# A minibinder interface with signal recognition particle 9 kDa protein

The target was the human signal recognition particle 9 kDa protein.

Target sequence: PQYQTWEEFSRAAEKLYLADPMKARVVLKYRHSDGNLCVKVTDDLVCLVYKTDQAQDVKKIEKFHSQLMRLMVAKEARNVTMETE

Starting binder sequence: PPHPPRLVPIPRLVVRLSEDDRGKPVVEIEVRLVIVLDSRPERARRRHNDIVVRYVAKLARLIIRFLRTRGASEAEIRRRVERLIREMERELRQ

Structure prediction before any mutation:
């Protein structure tokens, strides 16, 4: 689905990513013709999309994307089934 | 010294420069974990991962900056993206 608000998108995208980081891929797509930035998180079954042409979304998107990239390379991301107490 | 190869997840970056139906640039970056057979020592794998994450962050900032400035020329967009890719590839070979 395509989300109209950042809050709904980011919540859904985080949930999808944490469910199975090995299946998730993270895409940023920029179209110069209309200045549109698209953020997508997908596991090839579900595709979550947020689109914007607004400068006010920049910091949120940059922060979220950076957080996902760090999770991707952290040791903890590779142990998604780790038991807790 | 030889190591038995192991299956390990590493980040894979794909950058696509293309054009829409009006001939204007479209820049797409995609990152996912892929499982690879790898016998490199841990320090080499950490270096690889650090380089990829750093350049993904540089590309993301560049793309987002194009949105904020609205004024980058088509040629400038291609040149800057291509330069970052070449720089990343050079660092990965070291």
């Amino acid at each position: 689905p395509q989300y109209q608000t950042w809050e709904e998108f980011s919540r859904a995208a985080e949930k999808l990513y944490l469910a199975d980081p090995m299946k998730a891929r993270v895409v940023l797509k920029y179209r110069h013709s209309d200045g549109n930035l698209c953020v997508k998180v997908t596991d090839d079954l579900v595709c979550l999309v947020y689109k914007t042409d607004q400068a006010q979304d920049v910091k949120k998107i940059e922060k979220f994307h950076s957080q996902l990239m760090r999770l991707m390379v952290a040791k903890e991301a590779r142990n998604v089934t780790m038991e807790t107490e | 010294p030889p190591h038995p190869p192991r299956l390990v997840p590493i980040p894979r970056l794909v950058v696509r420069l293309s054009e829409d139906d009006r001939g204007k640039p479209v820049v797409e970056i995609e990152v996912r974990l892929v499982i690879v057979l790898d016998s490199r020592p841990e320090r080499a794998r950490r270096r690889h991962n650090d380089i990829v994450v750093r350049y993904v962050a540089k590309l993301a900032r560049l793309i987002i900056r194009f949105l904020r400035t609205r004024g980058a020329s088509e040629a400038e967009i291609r040149r800057r993206v291509e330069r970052l890719i070449r720089e990343m590839e050079r660092e990965l070979r070291q």

Every structure and effect described here came from computational prediction, not measurement.

## The first strand and its surroundings

The first design changed binder proline 9 to glutamate and proline 25 to histidine. Pro9, in the first strand, had rested on target Met22, while Pro25, in the second, had packed against target His32 and shared a backbone hydrogen bond with it. The pair was predicted to diminish binding, so the starting sequence remained the current lead. Glu9 touched target Met22 and Val80, perhaps poor company for a charge, and His25 kept only the backbone bond.

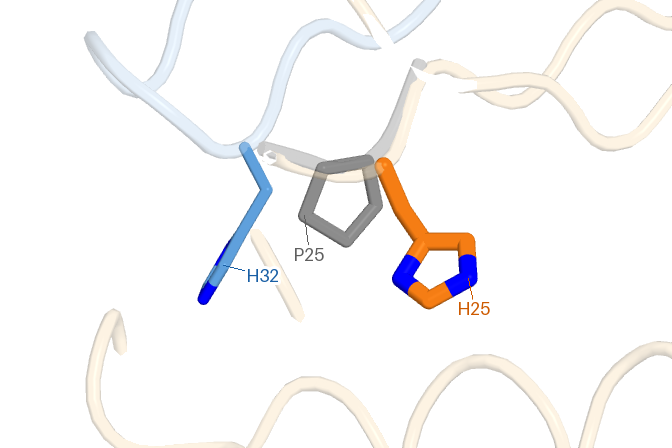
Proline 25 to histidine beside target His32, with the old side chain gray, the new one orange and the target blue. The close-ups each come from a single predicted structure, whose polar contacts are dashed; the text counts only contacts that most of the models share.

Next came leucine 7 to arginine, at a first-strand position without lasting target contact. Predicted affinity rose slightly, and this design became the current lead. Arg7 found no steady partner either, leaving the gain without a direct explanation.

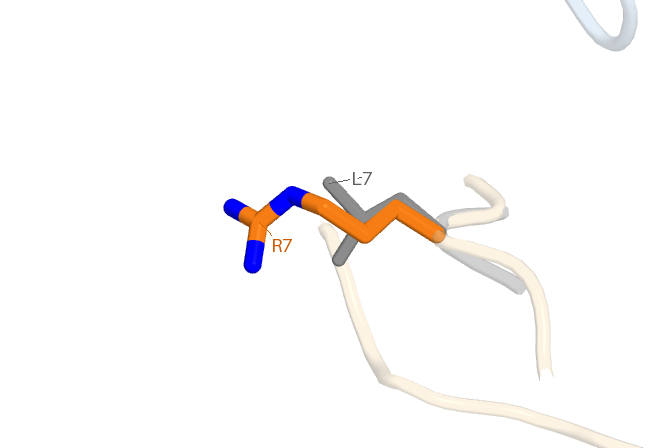
Leucine 7 to arginine, with no target residue near enough to draw.

Proline 9 to valine was combined with alanine 72 to glycine. In the current lead, Pro9 touched target Met22 and Glu76, and the loop residue Ala72 made a backbone hydrogen bond to target His32. Predicted affinity held about level, and neither mutation was kept. Val9 preserved both contacts, Gly72 only grazed His32, and the binder shifted, trading contacts along its second strand.

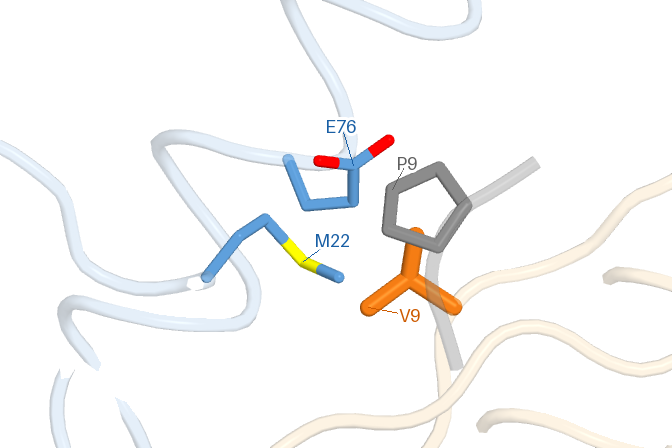
Proline 9 to valine, with target Met22 and Glu76.

Another design joined proline 9 to isoleucine and alanine 72 to glycine with lysine 24 to glycine, removing a second-strand side chain that lay against target Ser33. Expected affinity scarcely moved, and the current lead stood. Ile9 touched target Met22 and made a backbone hydrogen bond to target Glu76, possibly offsetting the contacts lost at both glycines.

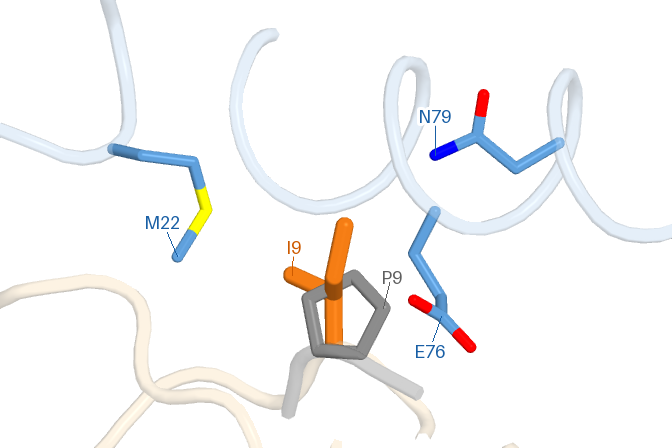
Proline 9 to isoleucine, near target Met22, Glu76 and Asn79.

## The shared sheet and its flanks

Arginine 6 to aspartate accompanied glutamate 28 to glutamine. Arg6, in the first strand, had no regular partner, while Glu28, in the second, lay across target Val27 and Lys29. The mutations were expected to reduce affinity and were dropped. Asp6 stayed free and Gln28 kept both contacts. Losing a negative charge beside Lys29 may have mattered, although neither mutation was tested alone.

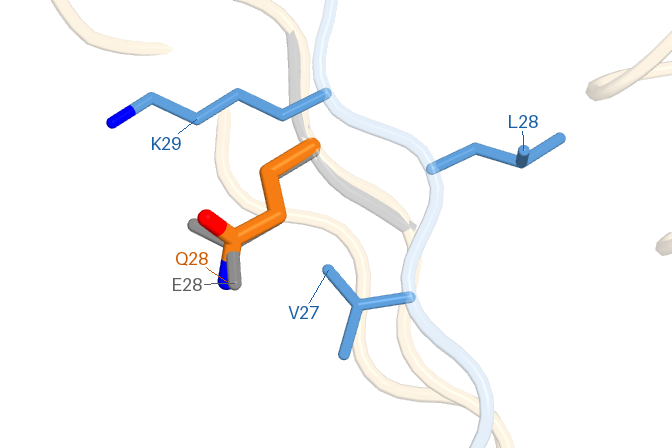
Glutamate 28 to glutamine, opposite target Val27, Leu28 and Lys29.

In the binder's first helix, valine 53 to phenylalanine enlarged a residue that touched target Met69 and Val73. Predicted binding was essentially unchanged, and valine stayed. Phe53 met target Met69 and Arg70 as the binder moved, suggesting that the ring was accommodated by rearrangement without net benefit.

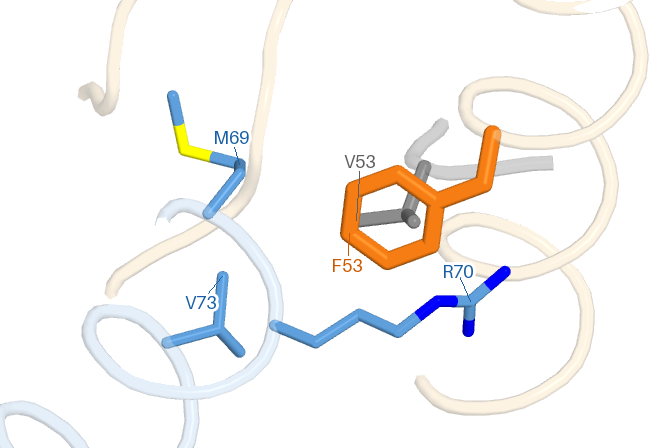
Valine 53 to phenylalanine, among target Met69, Arg70 and Val73.

The next design carried valine 27 to phenylalanine, glutamate 30 to asparagine and leucine 67 to glutamate. On the second strand, Val27 had paired its backbone with target Tyr30, and Glu30 had formed a salt bridge with target Arg25. From the first helix, Leu67 had covered target Tyr30, Gly35, Leu37 and Asp53. Predicted affinity fell sharply, and the design was set aside. Phe27 retained the backbone bond, but Asn30 lost the salt bridge, and Glu67, though hydrogen-bonded to target His32, left Gly35, Leu37 and Asp53. The missing charge pair and the lost nonpolar cover were both plausible causes.

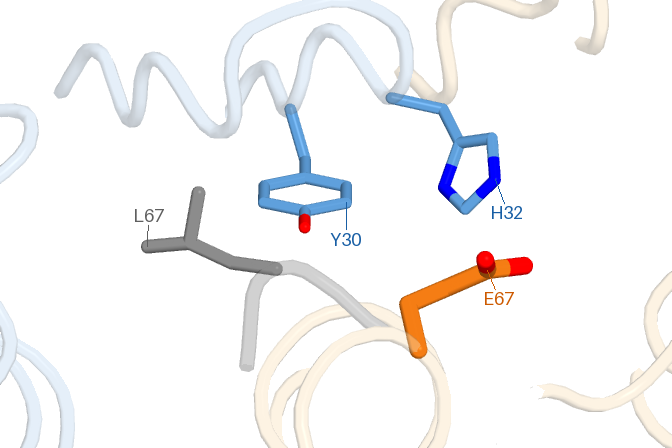
Leucine 67 to glutamate near target Tyr30 and His32, with the old binder overlaid on the new pose.

Proline 9 to tyrosine, valine 27 to tryptophan and alanine 72 to serine altered the partners of target Met22 and Glu76, of Tyr30 and of His32, respectively. The combination was predicted to diminish binding and went no further. All three new residues kept those contacts, but binder Asp20 and Lys24 let go of target Ser33, and binder Pro25 lost its backbone bond to His32. The added bulk may have loosened this end of the strand pairing.

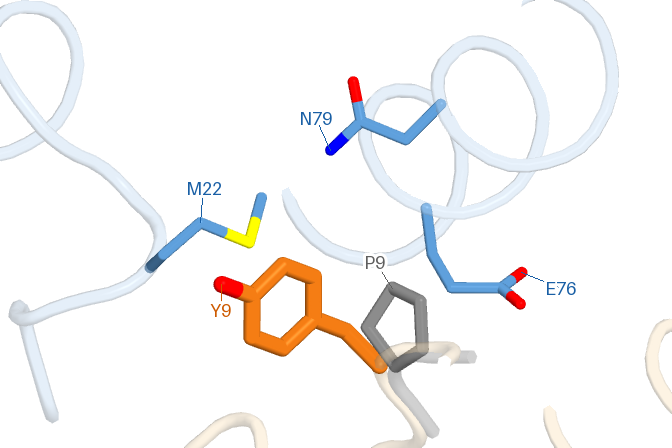
Proline 9 to tyrosine, with target Met22, Glu76 and Asn79.

Valine 8 to arginine was paired with arginine 32 to phenylalanine. Val8 had only brushed target Val80, and Arg32, on the second strand, had pressed against the like-charged target Arg25. Predicted affinity fell, and both mutations were left behind. Arg8 formed a salt bridge with target Glu83, and Phe32 lay on Arg25 without the repulsion. These apparently favorable changes did not explain the result, though the binder's first helix lost contacts with target Tyr30 and Leu37.

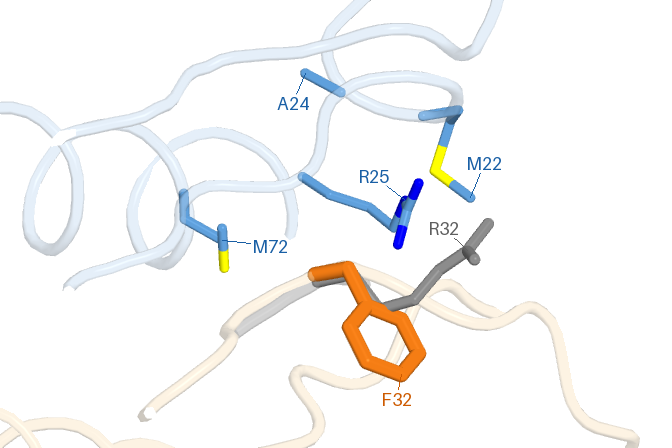
Arginine 32 to phenylalanine, near target Met22, Ala24, Arg25 and Met72.

Arginine 7 to valine replaced a first-strand side chain that had no stable hold on the target. It was expected to reduce affinity, so Arg7 remained. Val7 made only glancing contact with target Glu83. Since arginine outranked both leucine and valine, this probably exposed position may have suited a polar residue.

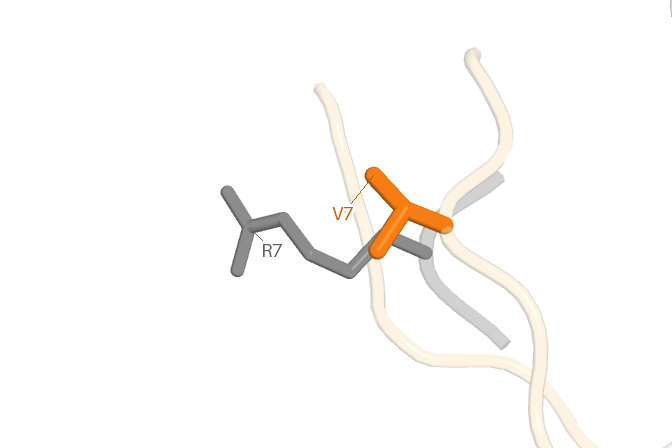
Arginine 7 to valine, with no target residue within drawing range.

## The helical face

In the first helix, aspartate 50 to valine came with isoleucine 64 to leucine. Asp50 had made no persistent contact, whereas Ile64 sat against target Leu37, Val58 and Glu62. The pair was predicted to boost binding and entered the current lead. Val50 remained unengaged, Leu64 exchanged Leu37 for target Ile61, and binder Arg61 settled against Glu62. Leucine's different branching may have fitted the target helix better, although Val50 could also have contributed.

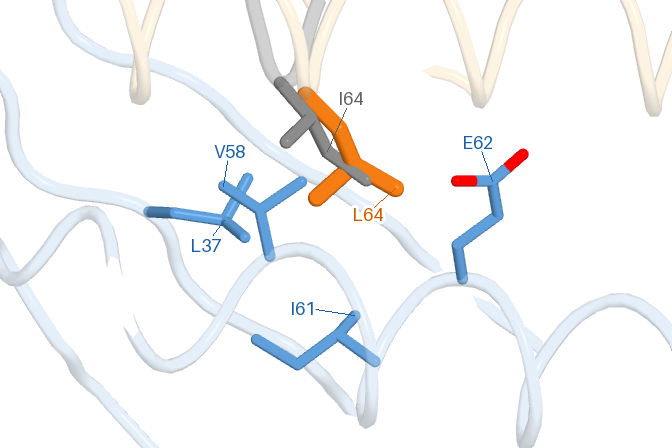
Isoleucine 64 to leucine, among target Leu37, Val58, Ile61 and Glu62.

Proline 25 to leucine, valine 56 to alanine and glutamate 74 to serine followed. Pro25 had lain on target His32, Val56 in the first helix had touched target Met69, and Glu74 in the second had skimmed His32. Predicted affinity rose slightly, and all three were carried forward. Leu25 kept just the backbone bond to His32, while Ala56 and Ser74 hardly reached the target. Elsewhere, binder Arg61 gained a salt bridge to target Glu62 and binder Ile63 met target Leu28, hinting that the helix had seated better.

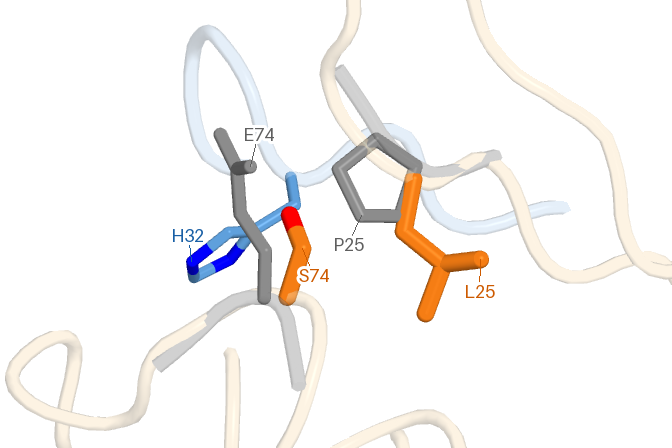
Proline 25 to leucine and glutamate 74 to serine, around target His32.

Phenylalanine 66 to methionine changed a first-helix residue that leaned on target Tyr30. Expected affinity stayed much the same, and Phe66 was retained. Met66 also touched Tyr30, so that contact apparently did not require a ring.

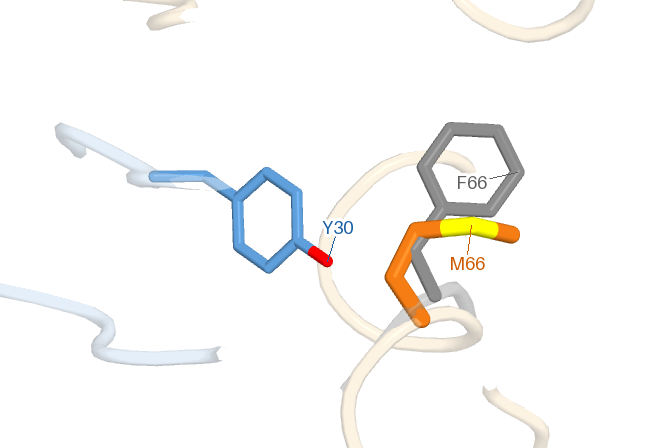
Phenylalanine 66 to methionine, beside target Tyr30.

Alanine 57 to glutamate lengthened a side chain on the same helix that had scarcely reached target His65. It left predicted binding about where it was and was not adopted. Glu57 formed a hydrogen bond with target Ser66 and a salt bridge with target Arg70, while the binder's own Arg70 lost its bond to the backbone of target Asp53. Gains and losses may have cancelled.

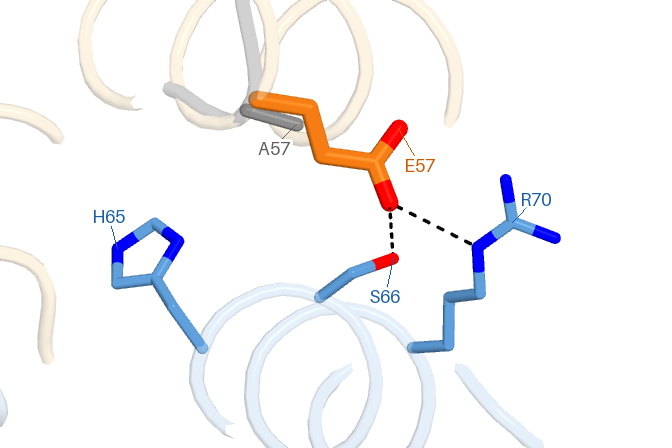
Alanine 57 to glutamate, with target His65, Ser66 and Arg70.

A further design combined aspartate 20 to threonine, valine 53 to phenylalanine and arginine 68 to phenylalanine. Asp20, in the first strand, had hydrogen-bonded to target Ser33. On the helix, Val53 had touched target Val73, and Arg68 target Ala55 and Val58. The set was expected to reduce affinity and was discarded. Thr20 lost the hydrogen bond, Phe53 spread over target Met69, Met72 and Val73, and Phe68 kept arginine's partners. Phe53 alone had been neutral in an earlier lead, making the other mutations likelier causes.

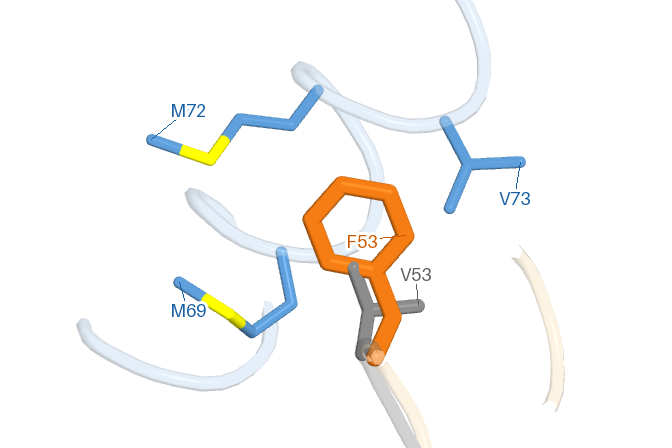
Valine 53 to phenylalanine, against target Met69, Met72 and Val73.

Leucine 67 to methionine altered the residue then covering target Gly35, Leu37, Asp53 and Val58. Predicted affinity showed little change, and leucine stayed. Met67 kept Leu37 and Asp53 and reached target Tyr30, Thr52 and Gln54, suggesting that another nonpolar side chain of similar size could serve.

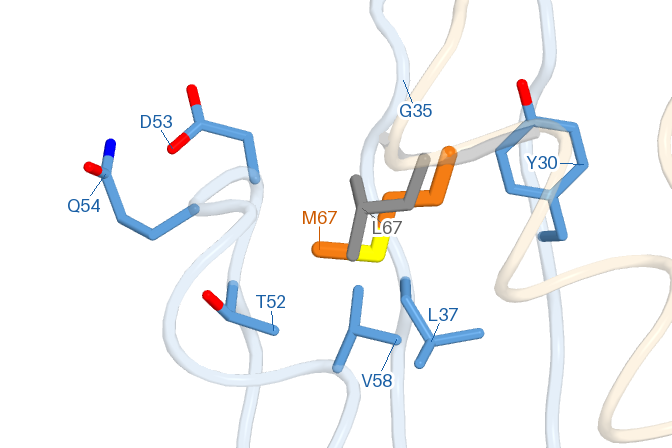
Leucine 67 to methionine, among target Tyr30, Gly35, Leu37, Thr52, Asp53, Gln54 and Val58.

## The interface as a whole

The best design carried leucine 7 to arginine, proline 25 to leucine, aspartate 50 to valine, valine 56 to alanine, isoleucine 64 to leucine and glutamate 74 to serine. Its predicted binding ranked far above that of the start, and its interface was modelled with confidence.

Final binder sequence: PPHPPRRVPIPRLVVRLSEDDRGKLVVEIEVRLVIVLDSRPERARRRHNVIVVRYAAKLARLILRFLRTRGASSAEIRRRVERLIREMERELRQ

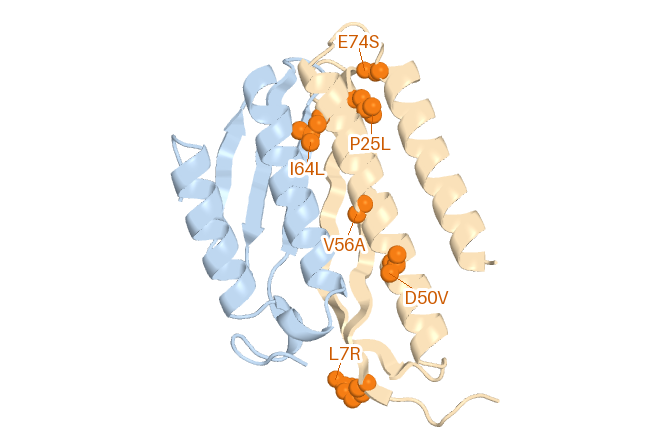
The final complex, with the target pale blue, the binder pale orange and side chains differing from the start as orange spheres.

The predictions favored a binder strand whose positions 25, 27, 29 and 31 paired through the backbone with target His32, Tyr30, Leu28 and Val26. Acidic binder residues flanked this pairing: Glu28 by target Lys29, Glu30 by target Arg25 and Asp20 by target Ser33. Proline, valine or isoleucine at binder position 9 appeared acceptable against target Met22.

On the binder's helix, the predictions favored medium-sized nonpolar side chains: leucine at 64 against target Val58 and Ile61, and leucine or methionine at 67 over target Leu37. Phenylalanine or methionine at 66 served against target Tyr30, and arginine at 61 complemented target Glu62.

They disfavored designs that neutralized the binder's acidic residues at 20, 28 or 30, put glutamate at 9 or 67, or added aromatic rings at 9, 27, 32 or 68, although all these warnings came from combined mutations. Extra salt bridges did not reliably raise predicted affinity.